# Side-chain preferences of a minibinder against an archaeal protein adenylyltransferase

The target is an archaeal protein adenylyltransferase, possibly a single domain of the full protein. Its site combines a helical face bearing aromatic and charged side chains with a neighbouring strand and loops.

Target sequence: MKNLEKVEKILKKHKNYLRNKFYIEKIGVFGSYSKGTQKSKSDIDIFVEFYHPIGWKFFTLKEFLENILRMKVDLATKNSLRPQMKEDVLKDVIYV

Starting binder, 67 residues: MVKLLKIIKDDKNNKLIATADKDGKEFELIFLKENGKYNFVFAKQPLGSGISAKDLRKGAEIALKAQ

In silico complex, binder last:
């Protein structure tokens, strides 16, 4: 899975599961994969917003996403982003 | 090896921020205090750092034991 279109299809296929299991309200791609500058070894940057806190399931979500995408996933939320990066990230997110 | 670098308690906001390290890559683990107990909320890692979910979880576990 090497490009944005393939990543989007996989995430869309699992969207109901992500919502129900992990309380995901919004999920999107940013960084190199959203800009088309990714390399074959690149981690994918995934942005999530939850409608309910998931606690320790945060790690389970990261592992689940890595499994379905077959890629390393850097998982970000609004609160995990540095303030300087927040607007740039939110501007670039391609929501699924 | 994941090691704990520091813990900051923000009692005003019922928040605990732990900083941990894996191979020179620092990351943070955020907890909120509820009913006298810290509950994990999320981890912050540098974008592109590649720190595994296992190592992030280990950092959180170490931080809780240090409390």
């Amino acid at each position: 899975m090497k490009n944005l279109e393939k990543v989007e299809k996989i995430l869309k296929k699992h969207k109901n599961y992500l919502r129900n299991k992990f309380y995901i309200e919004k999920i999107g791609v940013f960084g190199s994969y959203s800009k088309g500058t990714q390399k074959s070894k690149s981690d994918i940057d995934i942005f999530v917003e939850f409608y309910h806190p998931i606690g320790w399931k945060f790690f389970t979500l990261k592992e689940f996403l890595e499994n379905i995408l077959r890629m390393k996933v850097d998982l970000a939320t609004k609160n995990s982003l540095r303030p300087q990066m927040k607007e740039d990230v939110l501007k670039d997110v391609i929501y699924v | 090896m994941v090691k704990l670098l520091k813990i900051i308690k923000d009692d005003k906001n019922n928040k605990l921020i732990a900083t941990a390290d894996k191979d020179g890559k620092e990351f943070e683990l955020i907890f909120l205090k509820e009913n006298g107990k810290y509950n994990f909320v999320f981890a912050k890692q540098p974008l592109g750092s590649g720190i595994s979910a296992k190592d992030l979880r280990k950092g959180a576990e170490i931080a809780l034991k240090a409390q």

All structures and effects described here come from prediction rather than measurement, and real binding may differ.

The binder approaches through its fourth strand (F40, F42, K44), the following loop (L47, G48) and its helix (A53 to L64). Each round alters the parent sequence, meaning the best design so far, and is compared with it. Target residues are labelled as such, and all others belong to the binder.

## The binder helix and adjoining loop

In round 1, A53→T produces tighter predicted binding. The helix alanine lies against target F59, K62 and E63. Threonine keeps these contacts and adds hydrogen bonds to target K62 and E66, so its hydroxyl plausibly suits this boundary between aromatic and charged surface. Elsewhere, A43 gains contact with target F58, while R57 and L64 leave target W56. T53 enters the parent sequence.

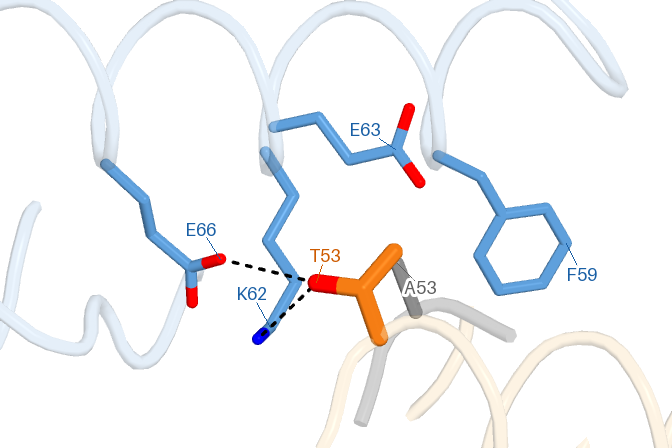
A53→T beside target F59, K62, E63 and E66, with the old side chain gray, the new one orange and target residues blue. Here and below, any dashes link polar atoms that lie close in one sampled model; the text counts only contacts that most of the models share.

Introduced in round 2, Q45→R/T53→R is a severe setback for predicted binding. In the parent sequence, loop residue Q45 hydrogen-bonds to target D74, and T53 to target K62 and E66. With both arginines, the model cannot place the binder reliably. This pair alone cannot show which substitution is responsible, and neither is kept.

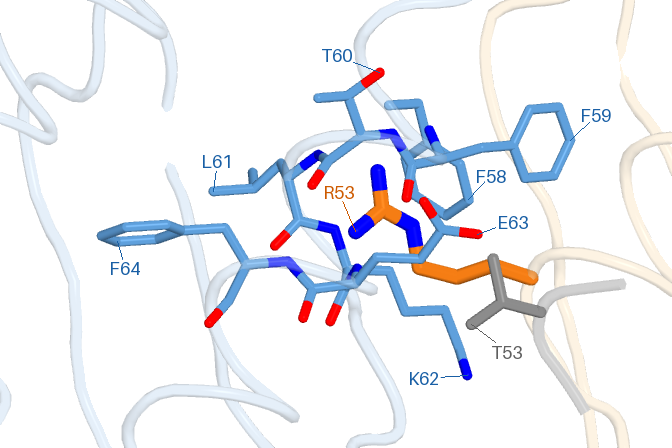
T53→R near target F59, K62 and E63, with the variant laid onto the earlier design's pose.

Round 3 tests A60→G, and predicted affinity worsens. The alanine methyl rests on target W56 and F59, whereas glycine only grazes the tryptophan. The loss of nonpolar contact, perhaps together with glycine's poor helix propensity, would explain this. A60 stays.

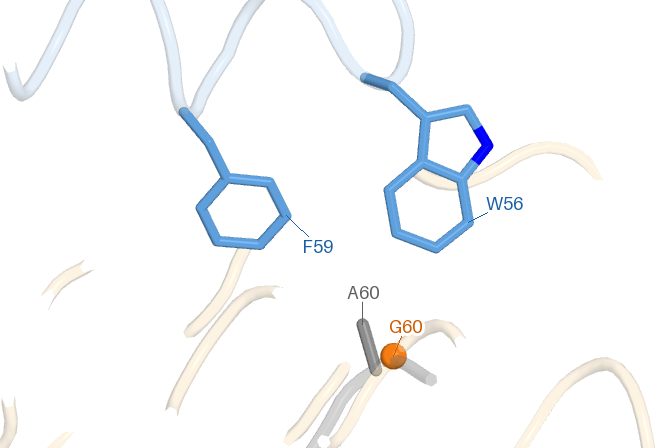
A60→G opposite target W56 and F59.

In round 4, L47→F/A60→L greatly weakens predicted affinity. Loop residue L47 had touched target F30 and D45, and A60 the aromatic pair on the target helix. The variant has no dependable docking arrangement. Either larger side chain could crowd the interface, but their effects are not separated, and both are dropped.

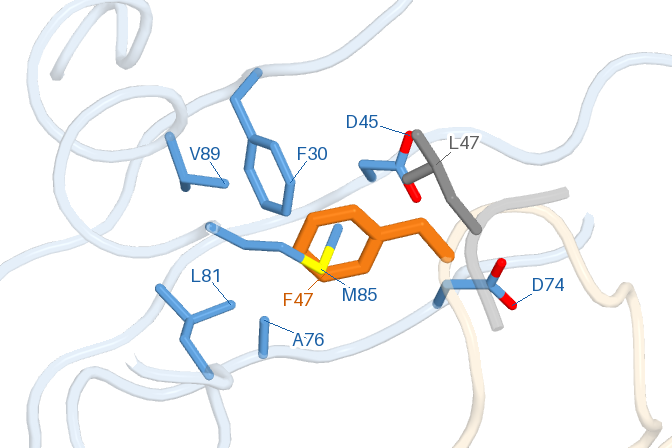
L47→F among target F30, D45, D74, A76, L81 and M85.

The Q45→R mutant of round 5 looks like a long step backward in predicted binding. Arginine might seem a natural partner for target D74, yet replacing the glutamine that bonds to it leaves the complex without a trustworthy structure. The nearby positive charge of target K62 may contribute. This substitution, also discarded, suffices to account for round 2, leaving the effect of T53→R unknown.

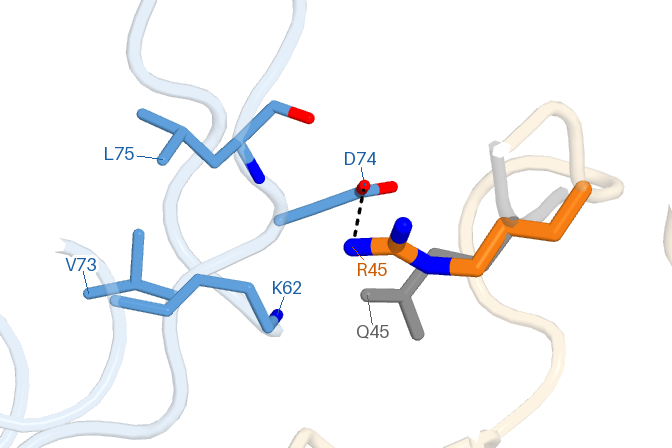
Q45→R near target K62, V73, D74 and L75.

## The binder strand and the target's aromatic face

Computationally, the round 6 binder carrying A43→L/K44→V binds more favorably than the parent sequence. Both strand positions keep their partners, target F58 for residue 43 and target S80 for residue 44. Leucine offers more nonpolar surface and valine suits a strand backbone, but neither can be credited alone. Both are carried forward, although F42 loses target F58 and Q45 no longer packs against target D74.

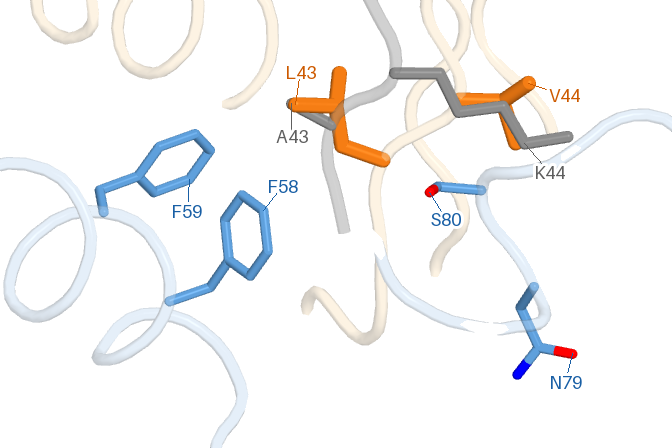
A43→L/K44→V facing target F58, F59, N79 and S80.

What V44→G produces in round 7 is much weaker predicted binding. Valine sits against target S80, which glycine scarcely reaches. Since lysine also made this contact, the position probably needs a side chain, both to meet the target loop and to steady the strand. V44 is retained.

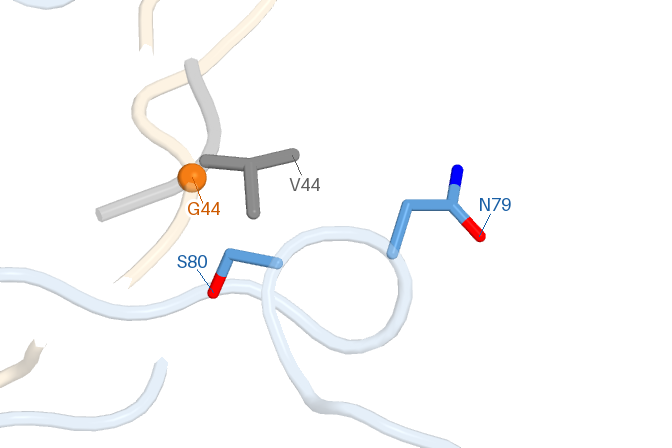
V44→G beside target N79 and S80.

Introduced in round 8, F40→M is a major setback for modelled binding. The strand phenylalanine spans target G55, W56, F58 and F59, while the methionine variant cannot be docked with confidence. A flexible hydrophobic chain apparently cannot replace a flat ring in this aromatic cluster, and F40 remains.

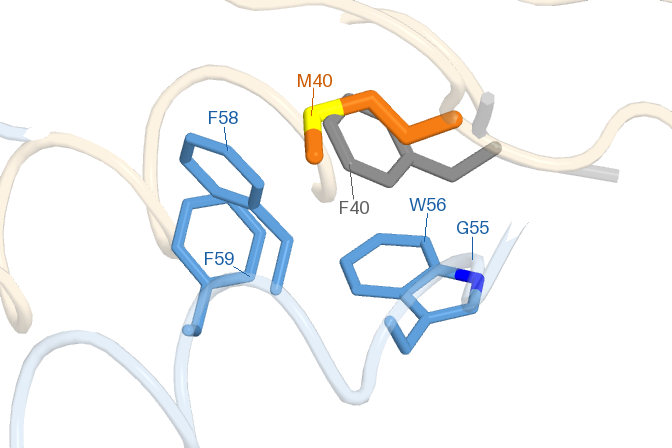
F40→M at target G55, W56, F58 and F59.

Round 9 brings F42→Q, and expected affinity falls. Like phenylalanine, glutamine lies against target N79, and it adds a hydrogen bond to that residue's backbone. However, on the binder helix, A60 loses target F59 and E61 loses target W56. The new bond may not repay these shifts or the cost of stripping water from an amide. The substitution is set aside.

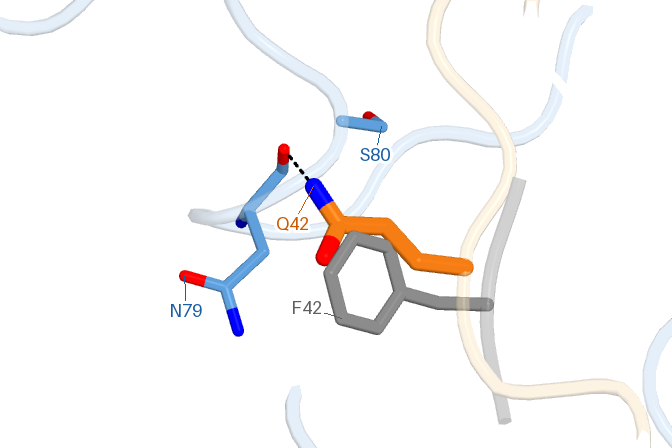
F42→Q next to target N79 and S80.

In round 10, R57→V/E61→I sharply lowers predicted affinity. On the helix, R57 had leaned on target F59 and formed a salt bridge with target E63, while E61 touched target W56. No credible pose emerges for the variant. Losing the salt bridge or placing β-branched residues in a helix could each matter, but the paired substitutions cannot be disentangled. Neither is adopted.

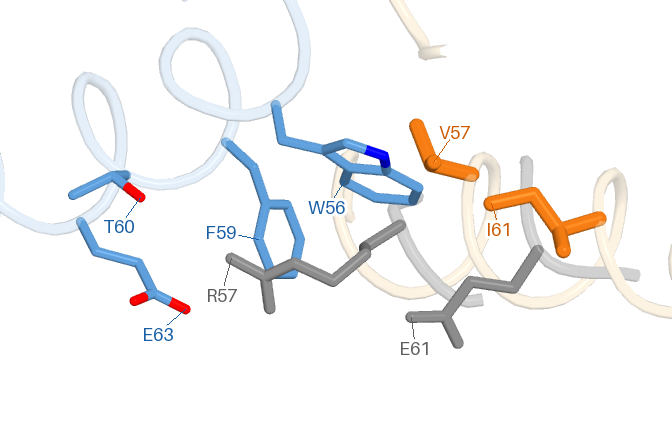
R57→V/E61→I opposite target W56, F59, T60 and E63.

In the model, the L43→K mutant of round 11 looks far poorer than the parent sequence. Lysine preserves leucine's contact with target F58 and adds a salt bridge to target D74 and a hydrogen bond to the backbone of target L75. Meanwhile, the G48 backbone loses its bond to target D74. A charge beside the aromatic surface seems to cost more than these polar contacts return, so L43 stays.

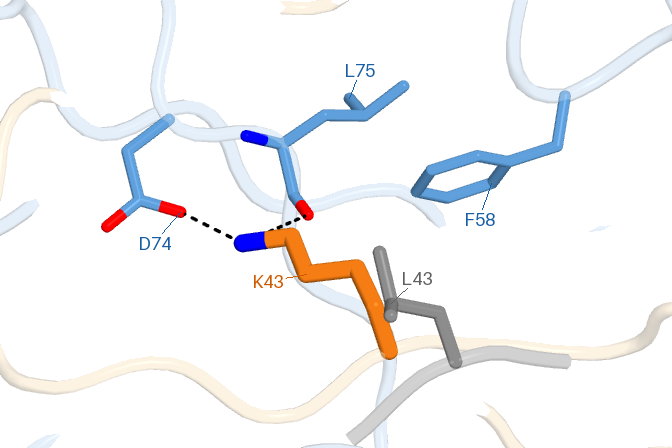
L43→K with target F58, D74 and L75.

## The target strand and its flanking surfaces

In round 12, the binder carrying Q45→Y is computed to bind better than the parent sequence. By this stage the loop glutamine makes only a glancing contact with target S80. Tyrosine hydrogen-bonds to the backbone of target L75, and L43 now also meets target F59. A rigid, uncharged ring probably holds the hydroxyl at a useful distance. Y45 joins the parent sequence.

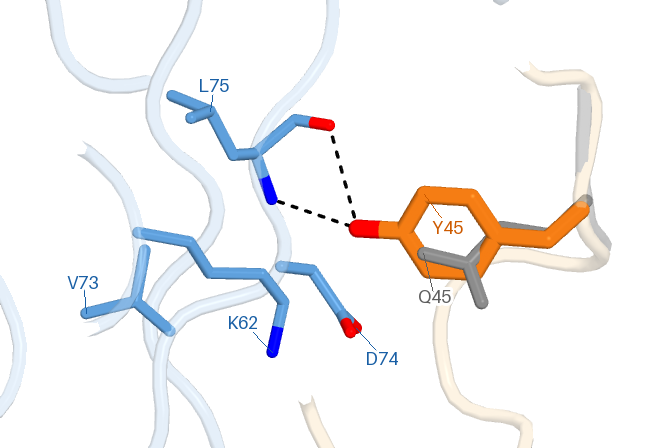
Q45→Y near target K62, V73, D74 and L75.

Round 13, L56→Y, produces far weaker predicted binding. The helix leucine fits against target F59 and K62, but with tyrosine the binder's placement becomes uncertain. The space may be too confined for a larger ring with a polar tip. L56 is kept.

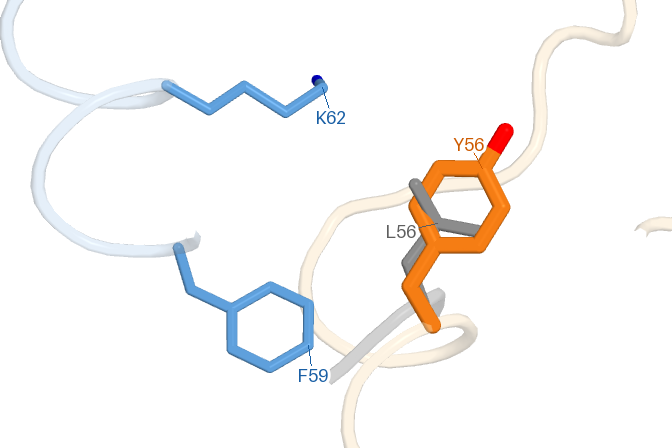
L56→Y facing target F59 and K62.

Introduced in round 14, Y45→E is a large setback for expected binding. The hydrogen bond to the backbone of target L75 disappears, and the new carboxylate lies close to target D74, where repulsion is likely. As arginine also fared badly, neither charge appears to suit this position. Tyrosine stays.

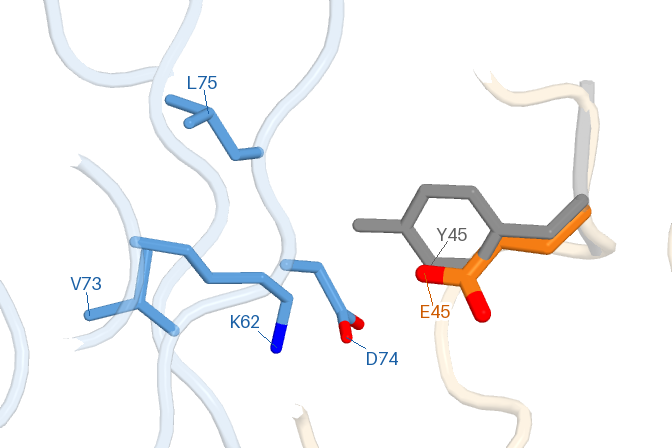
Y45→E near target K62, V73, D74 and L75.

Round 15 tests F42→M, and predicted affinity is roughly maintained. Methionine keeps the contact with target N79 and adds target S80, while L43 loses target F59. Read alongside the glutamine variant, this suggests that position 42 favors nonpolar character without requiring a ring. The parent sequence is unchanged.

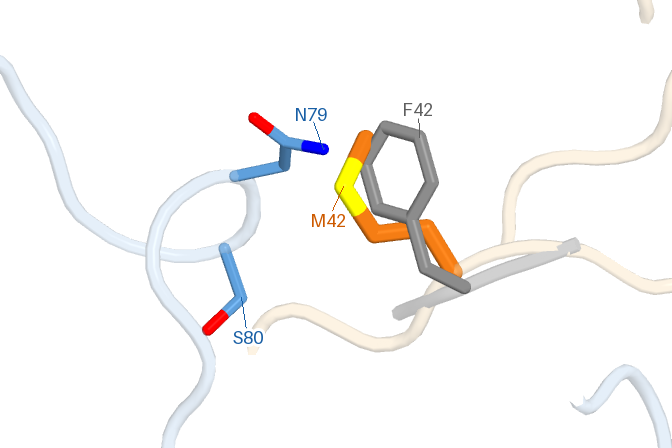
F42→M beside target N79 and S80.

In round 16, L43→S markedly weakens modelled affinity. Leucine covers target F58 and F59, whereas serine merely brushes target F58 and S80, and T53 loses its hydrogen bond to target E66. A small polar group presumably leaves the aromatic surface poorly covered. The substitution is not kept.

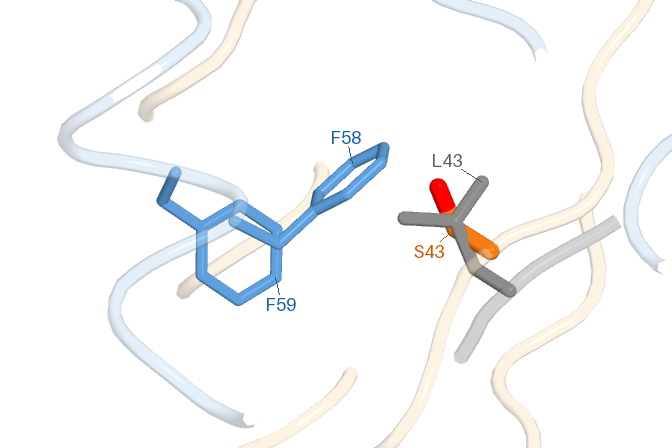
L43→S opposite target F58 and F59.

The F40→A mutant of round 17 looks like a steep decline in predicted binding. The ring's contacts with target G55, W56 and F59 shrink to a slight touch on the glycine. New contacts elsewhere, including a salt bridge from E28 to target R82, do not compensate. Together with round 8, this points to a need for the ring, which is retained.

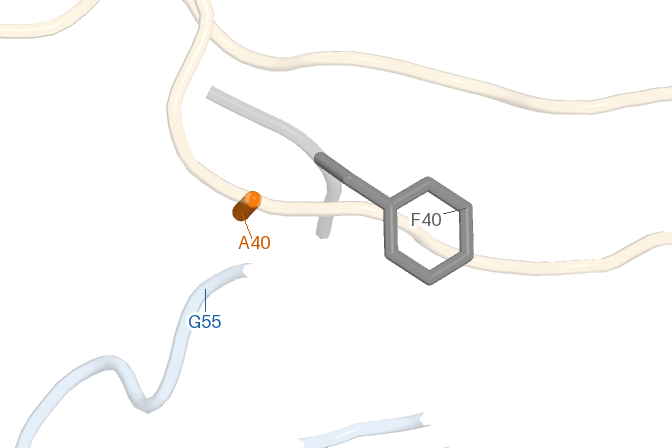
F40→A at target G55, with the old binder laid onto the new pose.

Computationally, the round 18 binder carrying Y45→H binds less well than the parent sequence. Histidine only skims target D74 and S80, and L43 loses target F59. The shorter ring makes no hydrogen bond to target L75, suggesting that tyrosine's reach matters. Y45 remains.

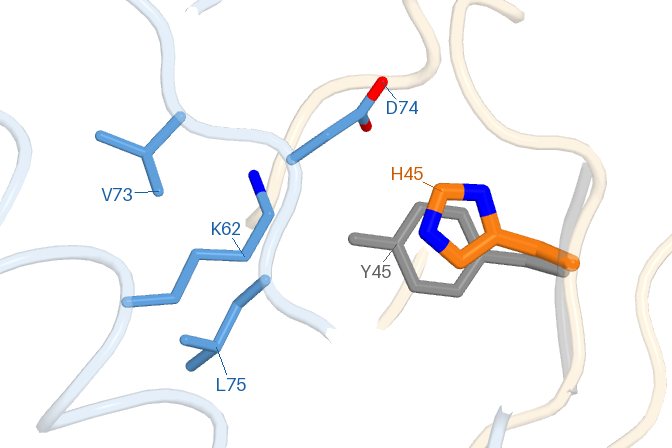
Y45→H near target K62, V73, D74 and L75.

What L43→I produces in round 19 is tighter predicted binding. Isoleucine meets target F58 and F59 just as leucine does, and Y45 now also rests on target F58. The contacts explain little of the gain, though β-branching may favor the strand and help seat the tyrosine. I43 is adopted.

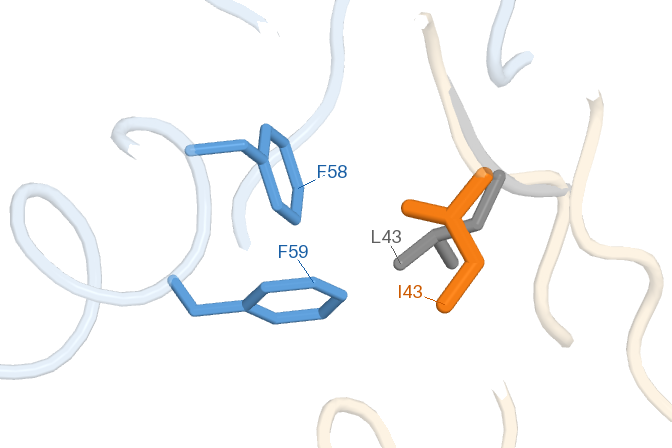
L43→I against target F58 and F59.

## The assembled interface

The best design overall is that of round 19, carrying A43→I/K44→V/Q45→Y/A53→T relative to the start. It is predicted to bind far better than the starting binder, with a confidently modelled interface.

Final sequence: MVKLLKIIKDDKNNKLIATADKDGKEFELIFLKENGKYNFVFIVYPLGSGISTKDLRKGAEIALKAQ

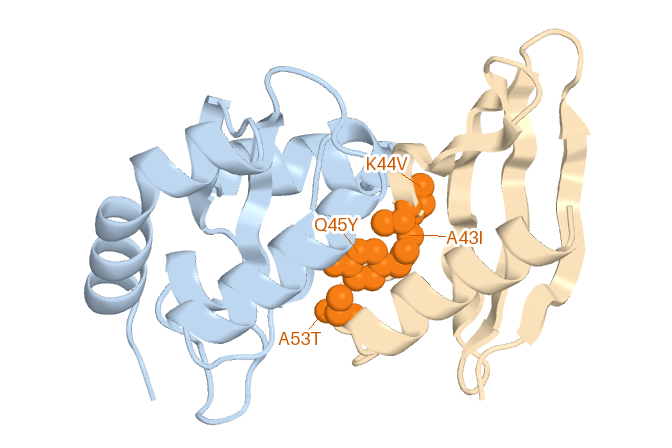
The whole final complex, with the target pale blue, the binder pale orange and side chains that differ from the start as orange spheres.

The predictions favor nonpolar coverage of target W56, F58 and F59, using phenylalanine at binder position 40, isoleucine or else leucine at 43, leucine at 56 and alanine at 60. Along the target loop, they favor phenylalanine or methionine at 42 and a side chain such as valine at 44. At the edges, they prefer uncharged hydrogen-bonding groups: tyrosine at 45 for the backbone of target L75, and threonine at 53 for target K62 and E66. L47, G48, R57 and E61 also contact the target, but none is tested alone.

The same predictions disfavor glycine at 44 or 60, methionine or alanine at 40, glutamine at 42, lysine or serine at 43, histidine or either charge at 45, and tyrosine at 56. In these models, an added polar contact does not pay when it replaces a well-placed hydrophobic side chain.